Client: The surface my antibody Fv covers is mostly two helices and a loop on an HMA domain-containing protein from Campylobacter.
The target sequence: MKKFNLKNLDCANCAAQIEANVAKLDGVNSVSVNFLTTTMKIDFDENRRDEIIEKIKQVIKKLEPDTILEV
The starting Fv: VH: QVHLVQSGAEVKEPGSSVTVSCKASGGNAPLQHFSWVRQAPGQGLEWMGGIIMFLGEATSAQRFQGRVTFTADESTTTVYMDLSSLRSDDTAVYYCAREEVSFGRSPSSSSRFYAASWGQGTLVTVSS VL: EIVMTQSPATLSLSSGERATLSCRASRSVGHYLAWYQQKPGQAPRLLIYDAGKRATGFSARFAGSGSGTEFTLTISSLQSEDSAIYYCQQQYSPLKYTFGQGTKVEIK

Backbone model:
């Protein structure tokens, strides 16, 4: 389980949309986005880390362009 | 209002392939999630797989892996299902559906997608 | 794979009666369950999501309930336009959705 901070995450609906879309990515086993702590907890295939992190950044950019995944 | 318009009915020979298209119009979602569902005559609904249009991320149900491919054309907002090595038990109506998210009510509740809008269906008949 | 089992297969009732449809999951799906209505010759139509939230355009006569492995769709005061096949679908496994086999509701 990895934990990442989501800089500038400022709405609960935005957190829910990021969570729902990341959960559908191939190689993501589980994810939760906590709006109150602005964190993503995620379990994913570590052999595909760079690919999956890039896809997560693409999801965030499309949904909330001001939110930054701090890797 | 989301509208899904599918390509017309097809009659196919065993061993051939079919492509069904599904053009979406309306709606403003930045990421668009589509499911494909089929229904053989007199039978229930069977989920085949889905695709996230912007990402091109596709998943197929295990029983169709190796025979089905899902693709998208973002410029026309169209998704495609390609099913190969057709056999008579592939005769069915094939539906595309656009998924919408239902948000969880608390931090411990996960959001989920469900098929809120459906295309009209495409009958594919595989000759016996 | 999560197997969804619906009962009964066919429910034949008079207009005005209460219809009760069951859906059972082979393992817990929490509250991540949808119901669809399909009339002859038409595409399925989303009726209930999240086990109990009614989709836009459906009367309060339709109510969903349940969690875990046991779910119920109730149609109070059955009307002729409610004749259809009803399918449940689990949404717990977002990449491996499955449907029940359907319950046909018909008016005598």
């Amino acid at each position: 389980m990895k934990k990442f901070n989501l800089k500038n995450l400022d709405c609960a609906n935005c957190a829910a949309q990021i969570e729902a879309n990341v959960a559908k990515l191939d190689g993501v086993n589980s994810v939760s986005v906590n709006f109150l702590t602005t964190t993503m907890k995620i379990d994913f295939d570590e052999n595909r880390r760079d690919e999956i992190i890039e896809k997560i950044k693409q999801v965030i950019k499309k949904l909330e362009p001001d939110t930054i995944l701090e890797v | 209002q989301v509208h899904l318009v599918q390509s017309g009915a097809e009659v196919k020979e065993p061993g051939s392939s079919v492509t069904v298209s599904c053009k979406a119009s309306g709606g403003n979602a930045p990421l668009q999630h589509f499911s494909w569902v089929r229904q053989a005559p007199g039978q229930g609904l069977e989920w085949m797989g889905g695709i996230i249009m912007f990402l091109g991320e596709a998943t197929s149900a295990q029983r169709f892996q190796g025979r089905v491919t899902f693709t998208a054309d973002e410029s026309t907002t169209t998704v495609y299902m390609d099913l190969s090595s057709l056999r008579s038990d592939d005769t069915a109506v094939y539906y595309c559906a656009r998924e919408e998210v239902s948000f969880g009510r608390s931090p411990s509740s996960s959001s989920r997608f469900y098929a809120a809008s459906w295309g009209q269906g495409t009958l594919v008949t595989v000759s016996s | 794979e999560i197997v969804m089992t619906q009962s009964p297969a066919t429910l034949s009732l008079s207009s005005g009666e209460r219809a009760t449809l069951s859906c059972r999951a082979s393992r817990s799906v929490g509250h991540y369950l949808a119901w669809y209505q399909q009339k002859p010759g038409q595409a399925p139509r989303l009726l209930i999501y999240d086990a109990g939230k009614r989709a836009t355009g459906f009367s309060a006569r339709f109510a969903g309930s349940g969690s875990g492995t046991e779910f119920t769709l109730t149609i109070s005061s059955l009307q002729s336009e409610d004749s259809a096949i009803y399918y449940c679908q689990q949404q717990y496994s977002p990449l491996k959705y499955t449907f029940g086999q359907g319950t046909k509701v018909e008016i005598k």

Consultant: I number each chain sequentially, with HC for heavy and LC for light. All structures and binding outcomes here are predictions from modeling, not measurements.

Client: Does HC L31I make the predicted association less stable?

Consultant: No, far more stable, so it becomes the running best. Like leucine, isoleucine touches target N21, V59, K62 and L63. Its different branching may seat the neighboring loop better, since HC I52 now reaches target K24, and HC F54 reaches Q58 and V59.

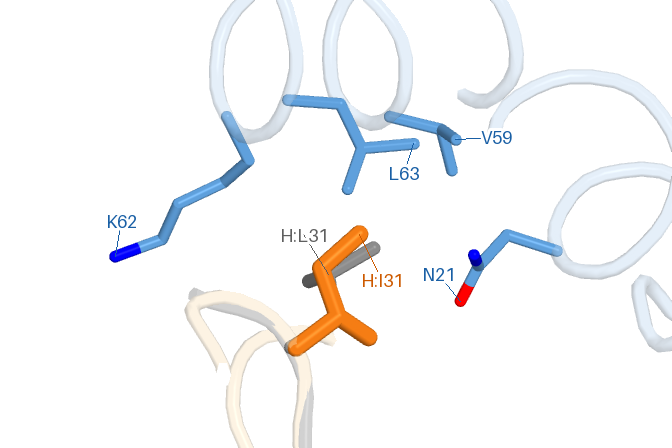
HC L31I beside target N21, V59, K62 and L63, with the old side chain gray, the new orange and target residues blue. Only one of the repeated predictions is pictured each time, with dashes for its possible hydrogen bonds; only those that persist from model to model count as bonds in the text.

Client: Which way does predicted binding move with HC H33I/F103L?

Consultant: Sharply downward. In CDR-H1, isoleucine keeps histidine's contact with target K24 but cannot hydrogen-bond to N21. In CDR-H3, leucine retains target A16 and Q17 but loses N13. This step cannot apportion the blame.

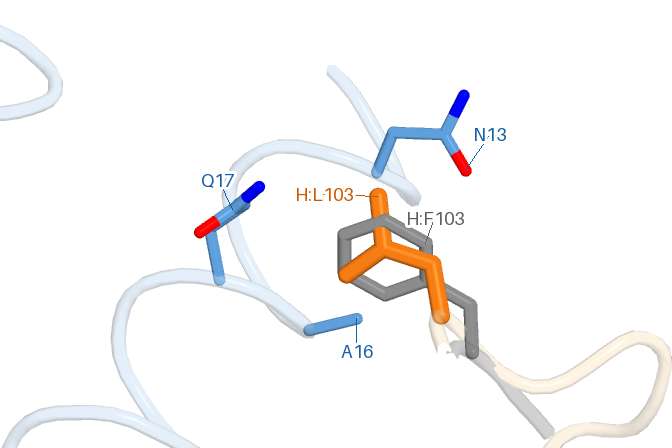
HC F103L with target N13, A16 and Q17.

Client: Up, down or flat after HC F54L?

Consultant: Far down, in the prediction. The CDR-H2 ring lies against target Q58, V59 and K62, while leucine reaches only K62, probably too little to cover this helix face. Framework HC E74 also loses its salt bridge to K62.

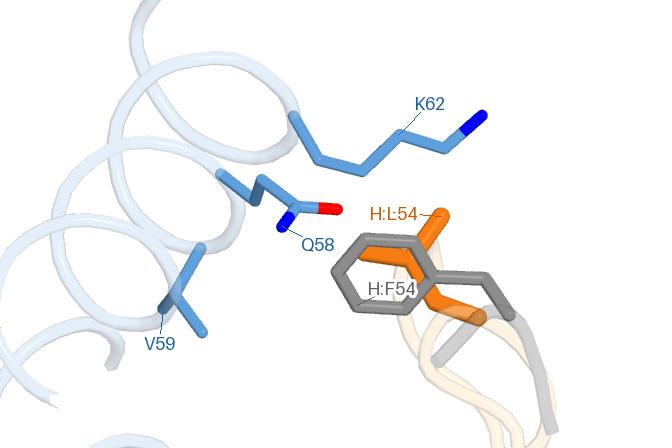
HC F54L with target Q58, V59 and K62.

Client: Is HC S110N an improvement?

Consultant: No, predicted binding is neither better nor worse. Both polar side chains merely graze target E19.

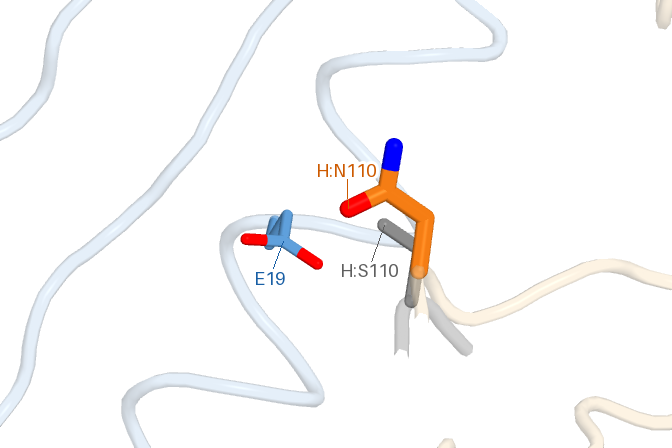
HC S110N near target E19.

Client: Should HC F103R go into affinity maturation?

Consultant: It is optional; predicted binding seems unaffected. Arginine gives up the ring's packing against target N13, A16 and Q17, only brushing N13. That tolerance hints that H33I drives the earlier drop, without proving it.

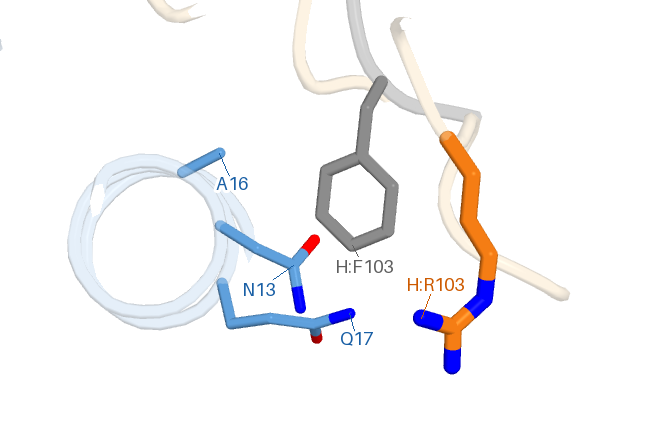
HC F103R with target N13, A16 and Q17.

Client: Does HC P30K/V101F destabilize the modeled complex?

Consultant: No, association becomes more stable, and both changes enter the running best. Where proline skims target K62 and L63, lysine rests against L63 and hydrogen-bonds to its backbone. Where valine grazes target Q17 and A20, phenylalanine covers both plus A16, while HC F103 leaves Q17. Small alanines plausibly leave room for a ring, but either change could supply the gain.

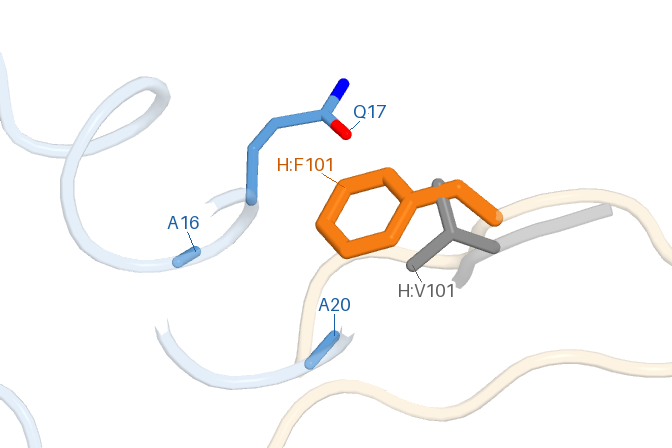
HC V101F with target A16, Q17 and A20.

Client: In which direction does HC K30R shift binding?

Consultant: Neither, by prediction. Arginine loses the packing against target L63 but keeps the backbone hydrogen bond, suggesting either long donor serves.

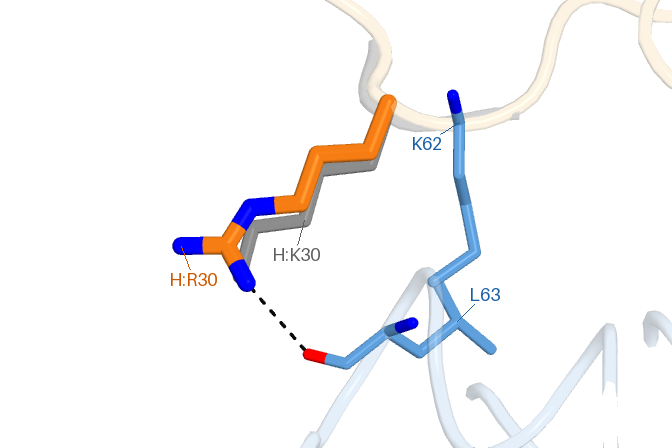
HC K30R with target K62 and L63.

Client: After HC I52Q, is predicted binding up, down or flat?

Consultant: Flat. Glutamine abandons isoleucine's contact with target K24 and only brushes L25. HC F54 loses target V59 and HC E74 its salt bridge. Possibly in compensation, HC L55 gains target K55, HC F103 gains A12, and HC E57 escapes the like charge of D26.

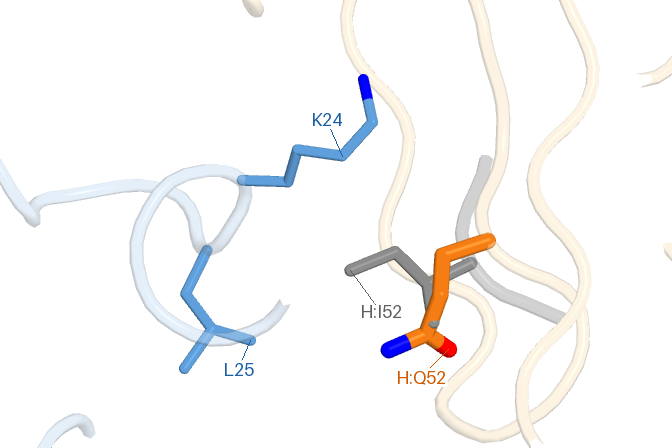
HC I52Q with target K24 and L25.

Client: Does HC F54D improve binding?

Consultant: No, it is a predicted regression. Aspartate keeps only target K62, forming no salt bridge, and HC L55 shifts from target Q58 to K62. Both replacements lose Q58 and V59, so the ring's breadth probably matters.

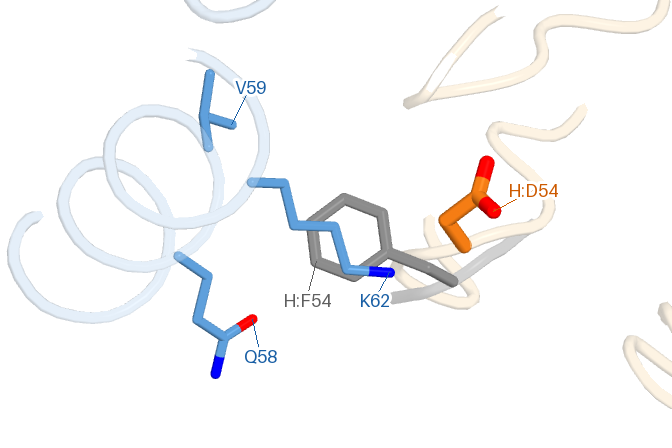
HC F54D with target Q58, V59 and K62.

Client: Does HC E57D belong in the maturation round?

Consultant: Yes, it seems to boost predicted binding and joins the running best. The shorter acid keeps the salt bridge to target K55 and the hydrogen bond to D26's backbone, adds L25, and trades a like-charge neighbor, D26, for another, E51. It may draw CDR-H2 closer: HC I52 gains target L25, HC L55 gains K55, and HC T59 hydrogen-bonds to D26.

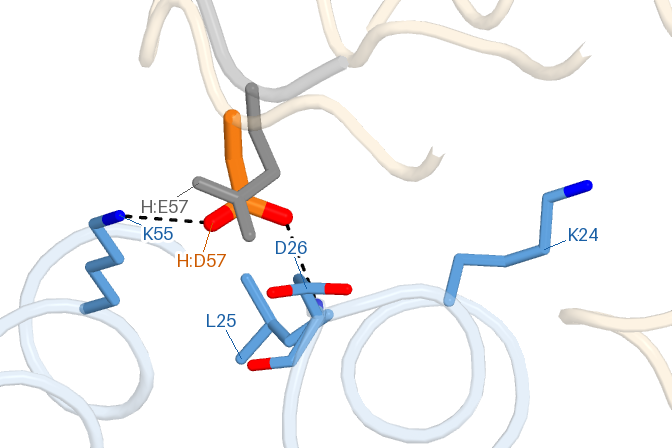
HC E57D with target K24, L25, D26 and K55.

Client: Is association less stable with LC G30N?

Consultant: No, computed stability is about the same. Neither residue at this CDR-L1 position steadily touches the target.

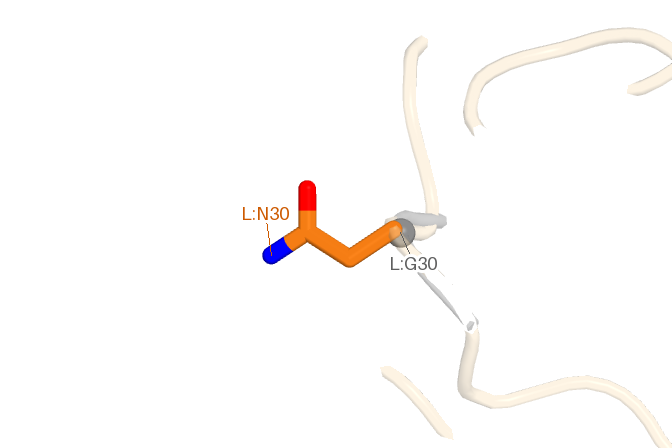
LC G30N, with no target residue close enough to draw.

Client: Which direction does binding take with HC I52M?

Consultant: No shift is predicted. Flexible methionine keeps target L25 and exchanges K24 for V59, apparently an even trade in nonpolar packing.

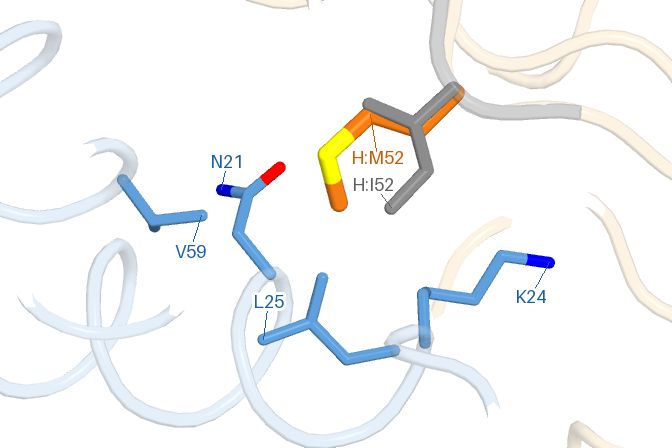
HC I52M with target N21, K24, L25 and V59.

Client: HC S110P: up, down or flat?

Consultant: Flat, as modeled. Proline skims target E19 just as serine does, so this CDR-H3 position seems peripheral.

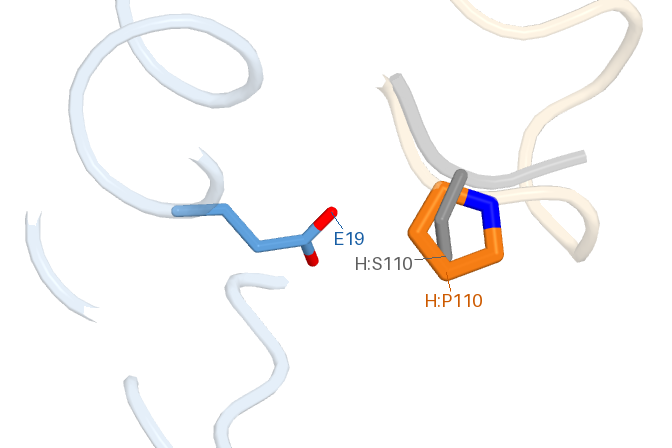
HC S110P near target E19.

Client: Is HC I52M/LC L95K an improvement?

Consultant: No, predicted binding holds level. Methionine repeats its trade. In CDR-L3, leucine touches only target K24, whereas lysine lies along K24, L25 and D26 and hydrogen-bonds to the backbones of A23, L25 and V28. The cost of burying a charge, or losing HC E74's salt bridge here, may offset those bonds.

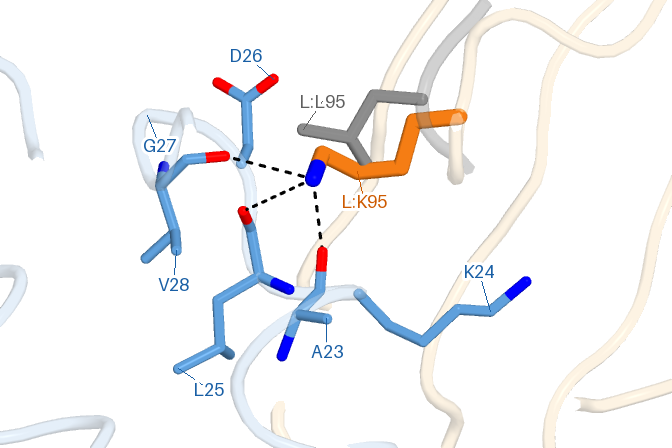
LC L95K with target A23, K24, L25, D26, G27 and V28.

Client: Should LC L95F go forward for maturation?

Consultant: That is optional, with no predicted effect. Phenylalanine loses leucine's contact with target K24 and finds no lasting replacement, so that contact appears dispensable.

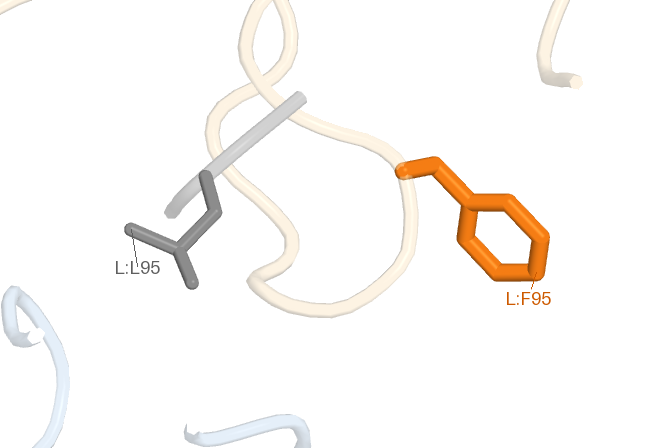
LC L95F, with the old binder laid onto the new pose and no target residue close enough to draw.

Client: Which design comes out best?

Consultant: HC P30K/L31I/E57D/V101F, with a confidently modeled interface and far better predicted binding than the start.
Its sequence: VH: QVHLVQSGAEVKEPGSSVTVSCKASGGNAKIQHFSWVRQAPGQGLEWMGGIIMFLGDATSAQRFQGRVTFTADESTTTVYMDLSSLRSDDTAVYYCAREEFSFGRSPSSSSRFYAASWGQGTLVTVSS VL: EIVMTQSPATLSLSSGERATLSCRASRSVGHYLAWYQQKPGQAPRLLIYDAGKRATGFSARFAGSGSGTEFTLTISSLQSEDSAIYYCQQQYSPLKYTFGQGTKVEIK

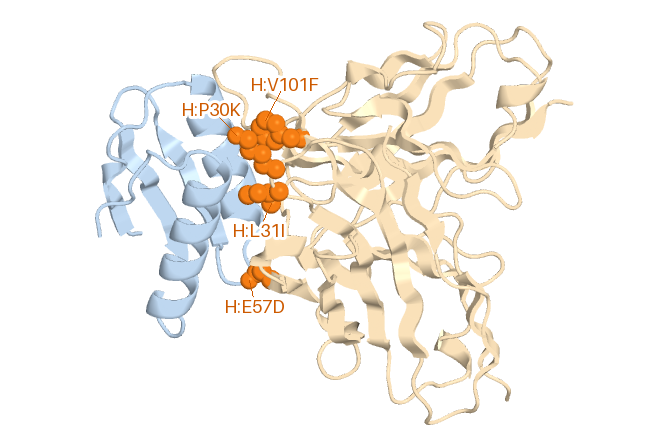
The final complex, target pale blue and binder pale orange, with side chains that differ from the start as orange spheres.

Client: What does this target want from a binder?

Consultant: The predictions favor nonpolar coverage of the helix bearing target Q58, V59, K62 and L63, using isoleucine at HC 31 and an aromatic ring at HC 54. They also favor a short acid at HC 57, facing target K55 and the D26 backbone. A long donor at HC 30 and a ring at HC 101, over target A16 and A20, help as a pair.

On that same alanine-bearing helix, HC H33 hydrogen-bonds to target N21. HC F113, E99 and LC Y97 meet target K24 through packing, a salt bridge and a hydrogen bond respectively, though none is varied here.

HC 52, HC 110, LC 30 and LC 95 tolerate the changes tried without gaining from them. The predictions argue against shrinking HC F54 and, less certainly, against giving up HC H33's hydrogen bond.